Engineer: The site on this target, a DUF2283 domain-containing protein from Cyanophyceae, mixes charged side chains with hydrophobic ones. How does an antibody Fv cover such a surface when stripping water from a charge is so costly?

The target sequence is: MKIKYDPEVDVLCITLKDVDIEESGEENPGIILDYDRKGQVIGIEILQASKRIDNPQAIEYQILPTSMETMIEPVT

The starting Fv is: VH: QVQLVQSGAEVKKPGASVKVSCKAFGYTFLAYHIHWVRQAPGQGLEWVGWINPYRGITNYAQKFQGRVTMTRDTSISTAYMELSRLRSDDTAVYYCARRDLVDIDFDIWGQGTMVTVSS VL: DIQMTQSPSSVSASVGDRVTIACRASESIRDNLNWYQQRPGKAPQLLIYAADTLQSGVPSRFSGSGSGTDFTLTINSLQPEDFATYYCQQSRFGPLTFGGGTKLEIK

A model of the two together, with the target as the first chain:
């Protein structure tokens, strides 16, 4: 996934998959979705990003931990 | 001053193509969509499509799909609309308009370009 | 596509009159409705957006109301410069569509 913010025009672009764009549409004001041939979303463009995102120049990426079971070793 | 200035009137024969320009002044061209709307003489307004000048992506009304091409030249802050295979019922004033980013309304309009298609 | 129906198609009125123009959408567009004024030979100009919010610089004698499918534009105390054609436009679903217009003429 590639994320690019252009502060000169205040636009954030997110590339989900690097494949050819078949069609693009603006489903909500200032949010453009790019679609492949199967109609899957492969890109997102956010206009006026600084007015929609607290800090468009920063990203926090977190992978949440999975559940772990505690194992008790037997005593012999 | 925020404004859109369009190219001058055109007279074309059926079957030809026309390319109308729309130059932006006084605002960040790349940050706003440009929409094209036409108006036949004595008629109402008809939406043609939009262009995103940042990436050059477009969206066209189904009626014009296959006949309209919208482009831009970012170095001179100019959008273009080209309509091919012209018919007499394409005679209209063609407007470009800047889309407000929040409400999808047209807050700035060009002065309009009259395109006349006649034999 | 969303069909936008304006009524009346024309109205004659005198300076000082109150005029109301109706706009109906073929399905709910919430408050995503804009009004434009077009004087003869000129480009349209935005009057009202989001159904009831006046654009900067628009006189307070203009007002908008409605939500869902039924909307109105009201002009209180009509002035000579208000004789023009008025269009509604929905902005909820593509393709964007306009009403057929209402021509306001001097009586």
């Amino acid at each position: 996934m590639k994320i690019k913010y252009d502060p000169e025009v205040d636009v954030l672009c997110i590339t989900l998959k690097d494949v050819d764009i078949e069609e693009s549409g603006e489903e909500n004001p200032g949010i453009i979705l790019d679609y492949d041939r199967k109609g899957q979303v492969i890109g997102i463009e956010i206009l006026q990003a600084s007015k929609r995102i607290d800090n468009p120049q920063a990203i926090e990426y977190q992978i949440l931990p999975t559940s772990m079971e505690t194992m008790i070793e037997p005593v012999t | 001053q925020v404004q859109l200035v369009q190219s001058g009137a055109e007279v074309k024969k059926p079957g030809a193509s026309v390319k109308v320009s729309c130059k932006a002044f006084g605002y960040t061209f790349l940050a706003y969509h440009i929409h094209w709307v036409r108006q036949a003489p004595g008629q109402g307004l008809e939406w043609v499509g939009w262009i995103n000048p940042y990436r050059g992506i477009t969206n066209y009304a189904q009626k014009f799909q296959g006949r309209v091409t919208m482009t831009r030249d970012t170095s001179i802050s100019t959008a273009y609309m080209e309509l091919s295979r012209l018919r007499s019922d394409d005679t209209a004033v063609y407007y470009c308009a800047r889309r407000d980013l929040v409400d999808i309304d047209f807050d700035i309009w060009g002065q309009g370009t009259m395109v006349t298609v006649s034999s | 596509d969303i069909q936008m129906t304006q009524s009346p198609s024309s109205v004659s009125a005198s300076v000082g009159d109150r005029v109301t123009i109706a706009c109906r959408a073929s399905e709910s567009i919430r408050d995503n409705l804009n009004w434009y004024q077009q004087r003869p030979g000129k480009a349209p100009q935005l009057l009202i957006y989001a159904a009831d919010t006046l654009q900067s610089g628009v006189p307070s004698r203009f007002s908008g109301s409605g939500s869902g499918t039924d909307f109105t534009l009201t002009i209180n105390s009509l002035q000579p410069e208000d004789f023009a054609t008025y269009y509604c436009q929905q902005s909820r679903f593509g393709p964007l569509t306009f009403g057929g217009g209402t021509k306001l003429e001097i009586k």

Analyst: All the structures and binding outcomes here are computed predictions, and none comes from an assay. Numbering runs sequentially along each chain, not by an antibody scheme. Antibody residues are marked heavy or light; all others belong to the target.

Engineer: Could heavy V102W, in CDR-H3, weaken the interaction with the target?

Analyst: Yes, it is predicted to weaken it. Tryptophan is much bulkier than valine, but neither the start nor this mutant has a reliable pose, so crowding is only a guess. The start remains the current lead.

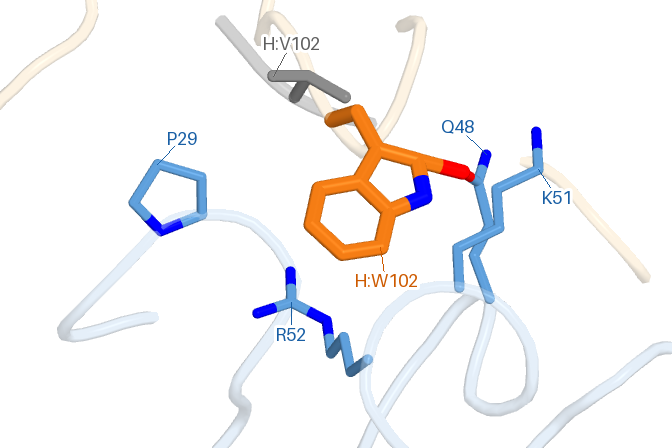
Heavy V102W beside target P29, Q48, K51 and R52, with the old side chain gray, the new one orange and target residues blue. The close-ups each come from a single predicted structure, whose polar contacts are dashed; the text follows the consensus of the predictions, so the two can differ.

Engineer: What is the verdict on heavy N59L, in CDR-H2?

Analyst: Detrimental, by prediction. A polar amide becomes a hydrocarbon, but there is no dependable structure to explain the loss.

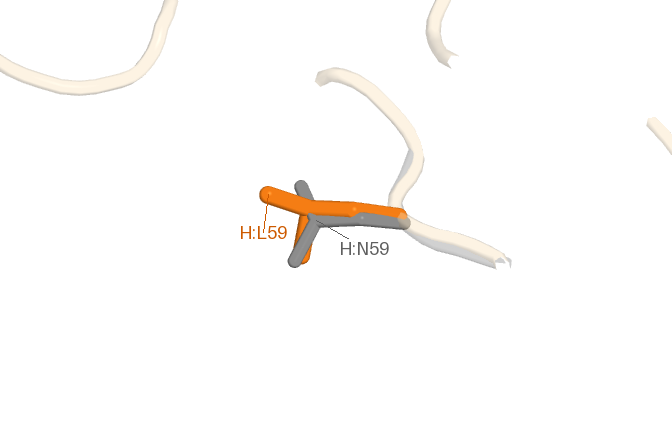
Heavy N59L, with the old binder laid onto the new pose and no target residue close enough to draw.

Engineer: True or false: heavy Y54N, also in CDR-H2, binds less tightly than the current lead.

Analyst: True, it is expected to bind less tightly. The aromatic ring may matter, though the placement is too uncertain to assign it contacts.

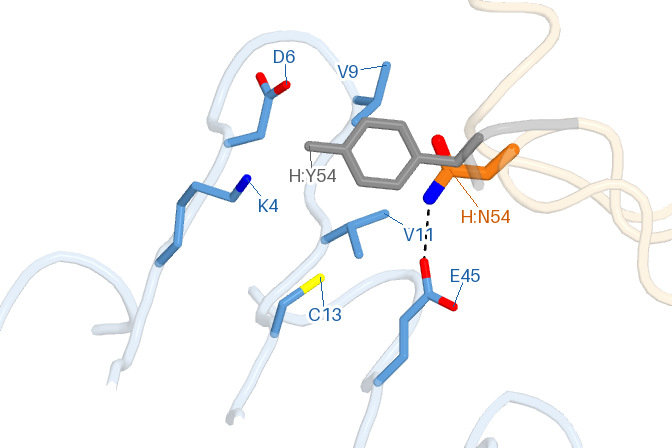
Heavy Y54N with target residues including V9, V11, C13 and E45.

Engineer: Does the CDR-H2 mutant heavy W50R hold on to the target more tightly?

Analyst: Seemingly yes, in the model, and it becomes the current lead. A credible pose now emerges, in which the arginine forms a salt bridge with E26 on a target strand. Tryptophan has no charge to offer, so this pairing plausibly helps locate the antibody.

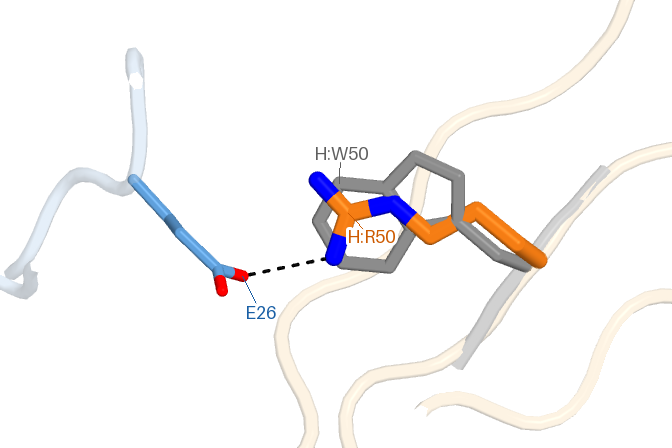
Heavy W50R with target E26, the old binder laid onto the new pose.

Engineer: Does heavy R50K weaken or strengthen the association?

Analyst: It weakens the predicted association, and the pose becomes uncertain again. Lysine keeps the positive charge, so the bridge to target E26 probably also depends on arginine's reach or its flat guanidinium group, which can donate several hydrogen bonds. Arginine stays.

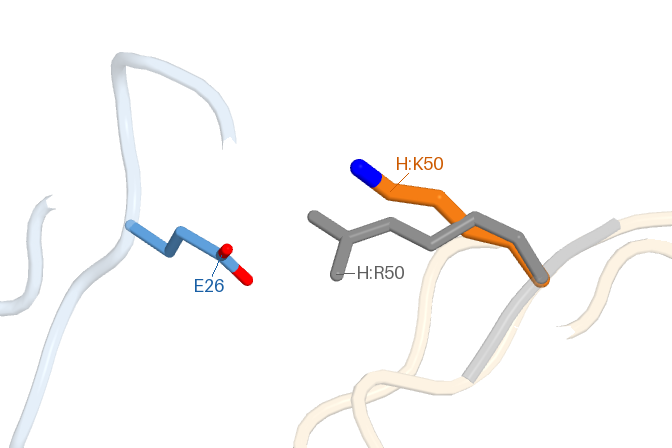
Heavy R50K with target E26, the mutant laid onto the earlier design's pose.

Engineer: Could heavy A31K/H33D, in CDR-H1, weaken the interaction?

Analyst: Unlikely; the pair is predicted to strengthen it, and both substitutions carry forward. Heavy K31 keeps alanine's backbone hydrogen bond to target Q48 and adds packing against V9 and D10. Heavy D33 gives up histidine's hydrogen bond to target E26 and its contact with P29, and puts a like charge near E26. Heavy Y54 also trades contact with target I32 for a hydrogen bond to E45. With such mixed changes, this mutant cannot assign credit to either substitution.

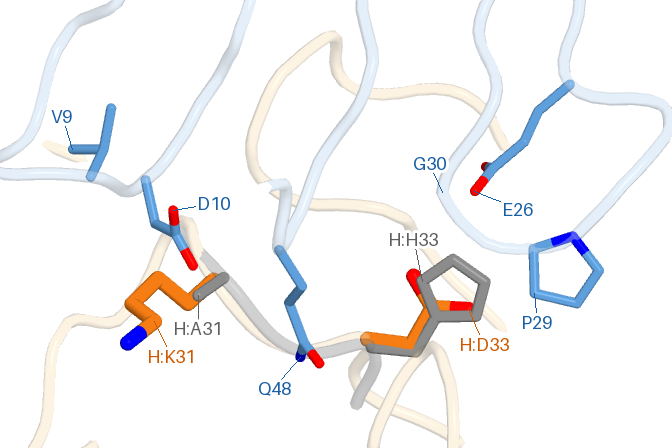
Heavy A31K/H33D with target V9, D10, E26, P29, G30 and Q48.

Engineer: And the verdict on heavy R99F, in CDR-H3?

Analyst: Beneficial, as modelled, making this the current lead. Arginine only grazes target P29, whereas phenylalanine rests against that loop residue. An aromatic face suits proline's nonpolar ring, which may explain the gain. Among other shifts, heavy K31 and heavy V102 gain packing against target Q48, while heavy N52 loses a hydrogen bond to E26.

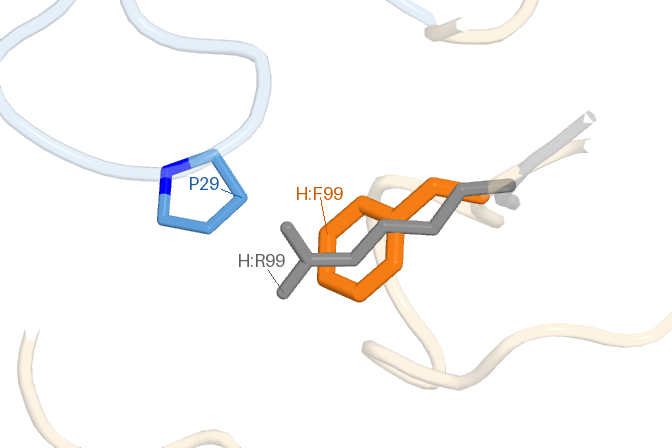
Heavy R99F with target P29.

Engineer: True or false: the reversion heavy K31A binds less tightly than the current lead.

Analyst: False; predicted binding is roughly equal, and the current lead keeps lysine. Alanine loses the packing against target D10 and Q48 but preserves the backbone hydrogen bond to Q48. A salt bridge from heavy D103 to target K51 also goes. Lysine thus looks dispensable, hinting that heavy D33 contributes to the earlier gain, although its contacts do not explain how.

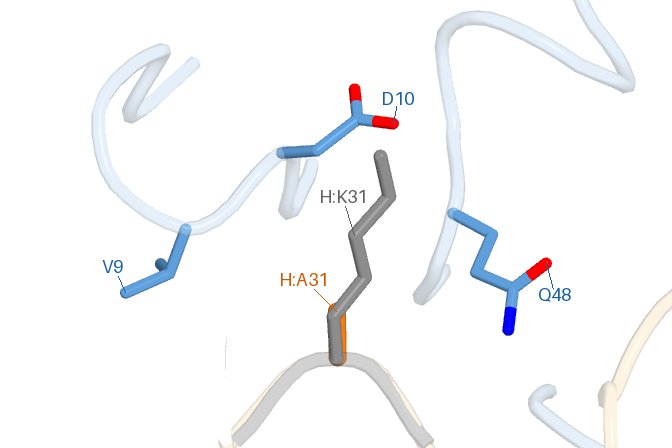
Heavy K31A with target V9, D10 and Q48.

Engineer: Does heavy Y54S hold on more tightly?

Analyst: Seemingly not; its modelled grip loosens. Tyrosine lies across target strand residues V11, E45 and L47, while serine makes no lasting contact, presumably because it is too short. Elsewhere, heavy R55 gains a hydrogen bond to target S24, and heavy D103 loses its bridge to K51.

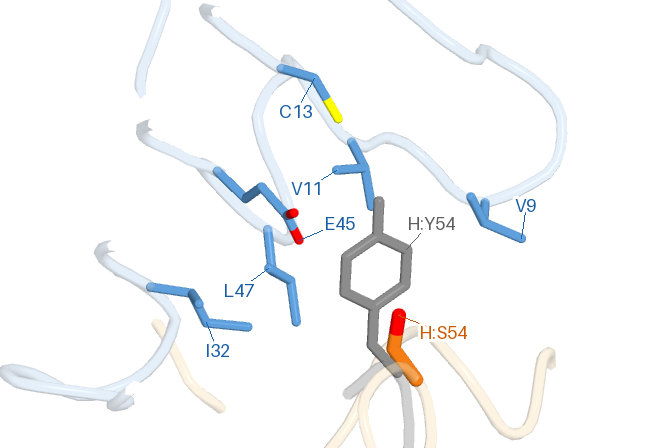
Heavy Y54S with target residues including V11, I32, E45 and L47.

Engineer: Does heavy D100N/L101Y, in CDR-H3, weaken or strengthen the association?

Analyst: It weakens it greatly in the prediction, leaving no trustworthy pose. In the current lead, heavy D100 forms a salt bridge with K51 on a target helix. Heavy L101 nestles against target P29, G30, L47 and Q48, with a backbone hydrogen bond to R52. The lost charge, the added bulk or both could be responsible.

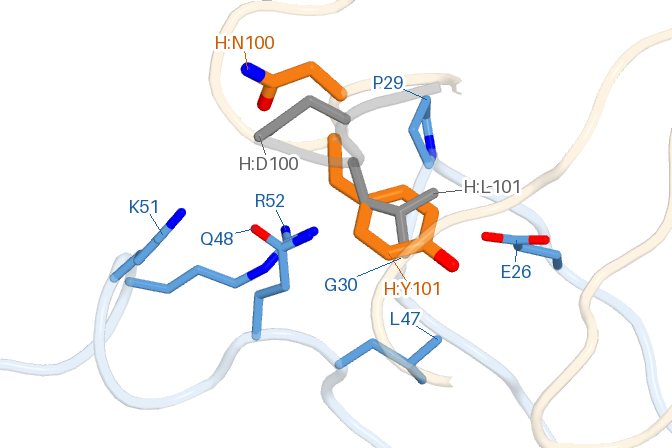
Heavy D100N/L101Y with target residues including P29, L47, Q48, K51 and R52.

Engineer: Could light G94E, in CDR-L3, weaken the interaction?

Analyst: Unlikely; it is expected to strengthen it, and it joins the current lead. Neither glycine nor glutamate touches the target consistently. Heavy K31 shifts its packing from target D10 and Q48 to V9, and heavy R55 exchanges packing against E45 for a hydrogen bond to S24. The effect may be indirect, as these contacts offer no clear explanation.

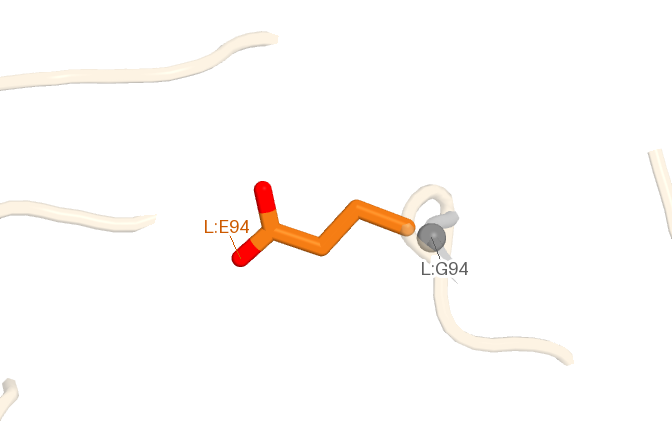
Light G94E, with no target residue close enough to draw.

Engineer: What is the verdict on heavy D100L?

Analyst: Strongly detrimental, by prediction. The salt bridge to target K51 disappears, and leucine finds no stable partner. Heavy V102 also loses contact with target Q48, and heavy Y54 with E45. Since heavy L101 is unchanged, this isolates the aspartate and suggests that its charge pairing matters.

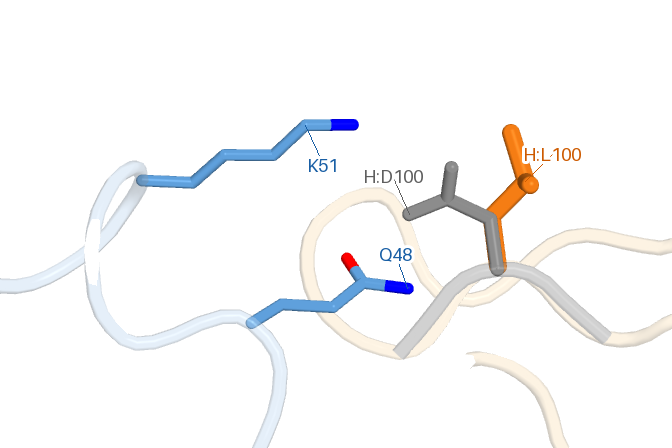
Heavy D100L with target Q48 and K51.

Engineer: True or false: heavy I57R, in CDR-H2, binds less tightly than the current lead.

Analyst: True, its computed binding is far weaker. Isoleucine covers target strand residues S24, G25 and I32. Arginine touches S24 and hydrogen-bonds to its backbone, but abandons G25 and I32. New salt bridges elsewhere, from heavy K31 to target D10 and heavy D103 to target K51, do not compensate. This patch seems to prefer a compact hydrophobic group.

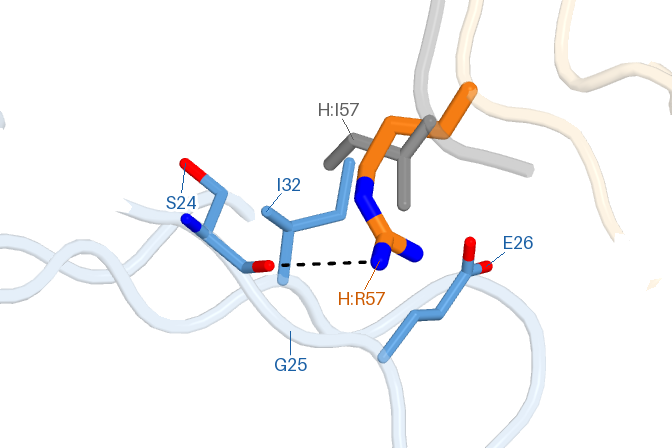
Heavy I57R with target S24, G25, E26 and I32.

Engineer: Does heavy Y54A hold on more tightly?

Analyst: Seemingly not; its predicted grip loosens. Alanine loses the packing against target V11, E45 and L47, and heavy N52 slips off E26. Asparagine, serine and alanine all fall short here, which points to the missing large side chain more than to the replacement's polarity.

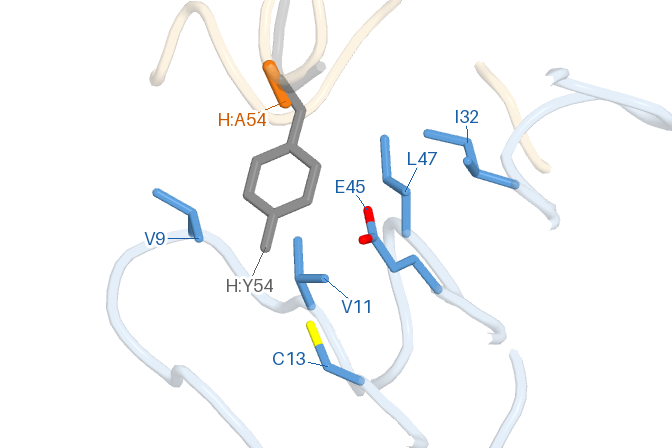
Heavy Y54A with target residues including V11, I32, E45 and L47.

Engineer: Does heavy L101N weaken or strengthen the association?

Analyst: It sharply weakens the modelled association. Asparagine still meets target P29 and G30 and makes backbone hydrogen bonds to R52 and now Q48, but it loses leucine's packing against L47 and Q48. Heavy K31 also loses its bond to Q48. The two side chains are similar in size, so the likely cost is putting a polar amide where hydrocarbon fits.

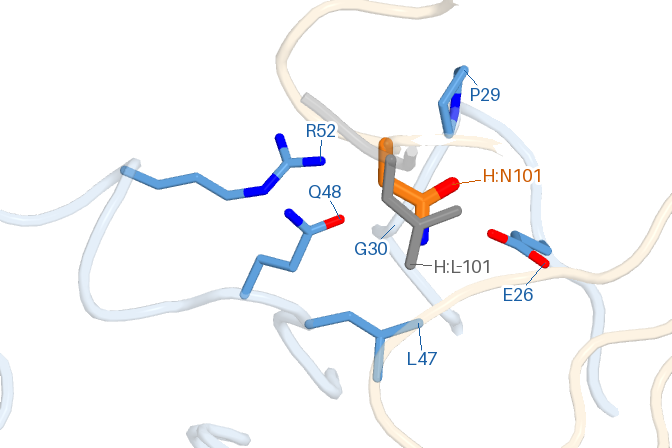
Heavy L101N with target E26, P29, G30, L47, Q48 and R52.

Engineer: Could heavy N52Y, in CDR-H2, weaken the interaction?

Analyst: Yes, the predicted loss is large. Asparagine sits against target E26, while tyrosine reaches I32 and L47 instead. Meanwhile heavy Y54 loses its packing against V11, E45 and L47. The new ring appears to displace a more useful neighbour.

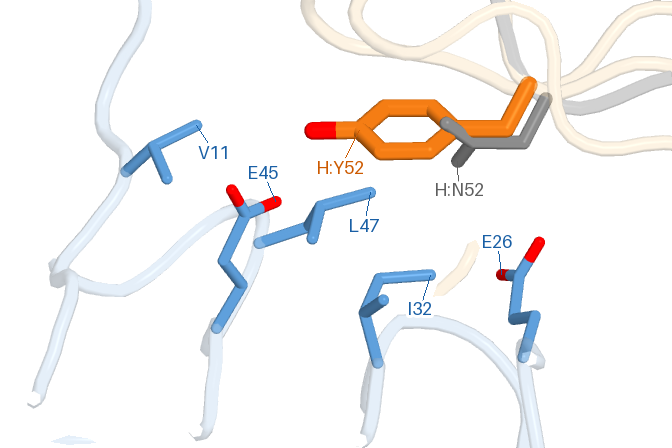
Heavy N52Y with target V11, E26, I32, E45 and L47.

Engineer: And the verdict on heavy I57W?

Analyst: Detrimental, in the model. Tryptophan keeps isoleucine's contacts with target S24, G25 and I32 and adds E26. However, heavy N52 loses E26, and heavy K31 gains a salt bridge to D10 while losing its backbone bond to Q48. Retained nonpolar packing may explain why this costs less than arginine, while the bulk probably disturbs the surrounding fit.

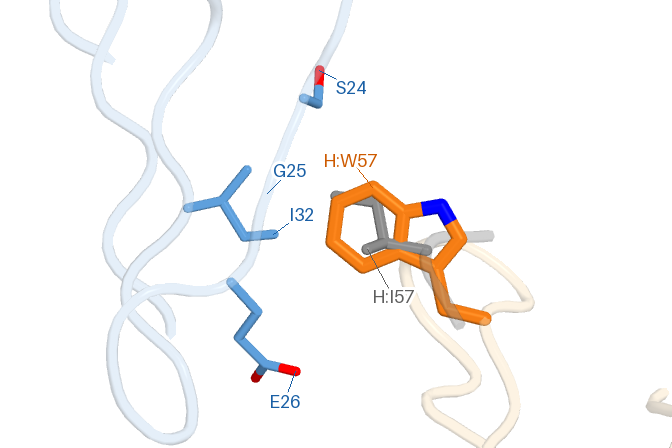
Heavy I57W with target S24, G25, E26 and I32.

Engineer: True or false: heavy D100H/L101Y binds less tightly than the current lead.

Analyst: True, it is predicted to bind far less tightly. Histidine makes no persistent contact, so the bridge to target K51 goes. Tyrosine keeps leucine's packing partners but loses the backbone hydrogen bond to R52, and heavy V102 comes away from Q48 and R52. Losing the aspartate is already costly in heavy D100L, so tyrosine's own share is unresolved.

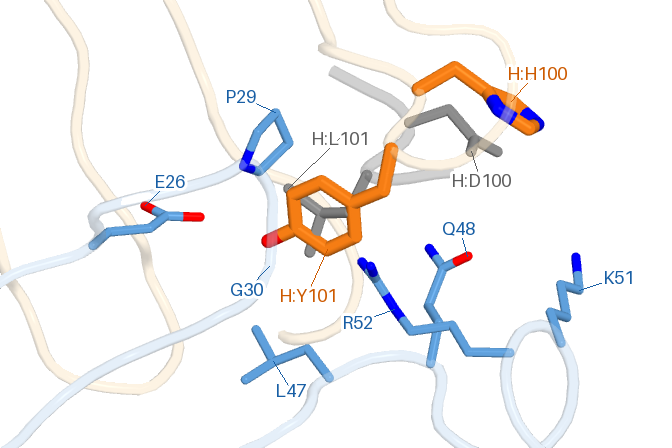
Heavy D100H/L101Y with target residues including P29, L47, Q48, K51 and R52.

Engineer: Which design comes out best overall?

Analyst: The one carrying heavy A31K/H33D/W50R/R99F and light G94E. It is predicted to bind far better than the start, with a confidently modelled interface.

Its sequence is: VH: QVQLVQSGAEVKKPGASVKVSCKAFGYTFLKYDIHWVRQAPGQGLEWVGRINPYRGITNYAQKFQGRVTMTRDTSISTAYMELSRLRSDDTAVYYCARFDLVDIDFDIWGQGTMVTVSS VL: DIQMTQSPSSVSASVGDRVTIACRASESIRDNLNWYQQRPGKAPQLLIYAADTLQSGVPSRFSGSGSGTDFTLTINSLQPEDFATYYCQQSRFEPLTFGGGTKLEIK

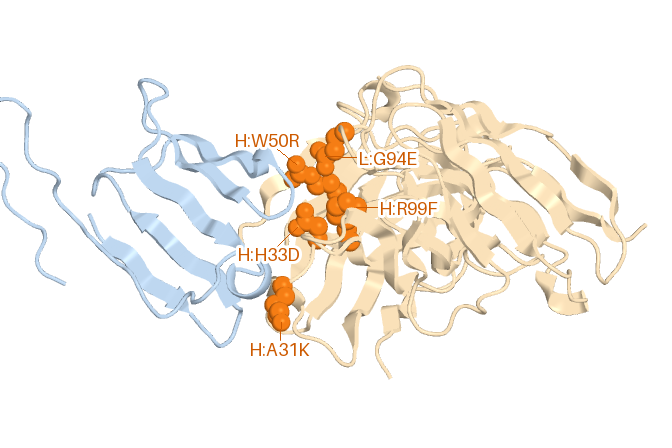
The whole final complex, with the target pale blue, the binder pale orange and side chains that differ from the start as orange spheres.

Engineer: What does this target want from a binder?

Analyst: The predictions favor well-placed charge pairs around closely fitted hydrophobic packing. The key pairs are heavy R50 with target E26, where lysine is no substitute, and heavy D100 with target K51. Heavy R55 also bridges to target D34 and E45, though no mutant tests it.

For packing, they favor aromatic rings at heavy 99, against target P29, and heavy 54, across V11, E45 and L47. They favor branched aliphatic side chains at heavy 101, among P29, G30, L47 and Q48, and heavy 57, over S24, G25 and I32. Heavy 31 accepts alanine or lysine, while light E94 and possibly heavy D33 help for unclear reasons.

They argue against removing the acid at heavy 100, shrinking heavy 54, making heavy 101 polar, or adding bulk at heavy 52 or heavy 57. On this surface, an extra contact seems a poor trade when it displaces one that already fits.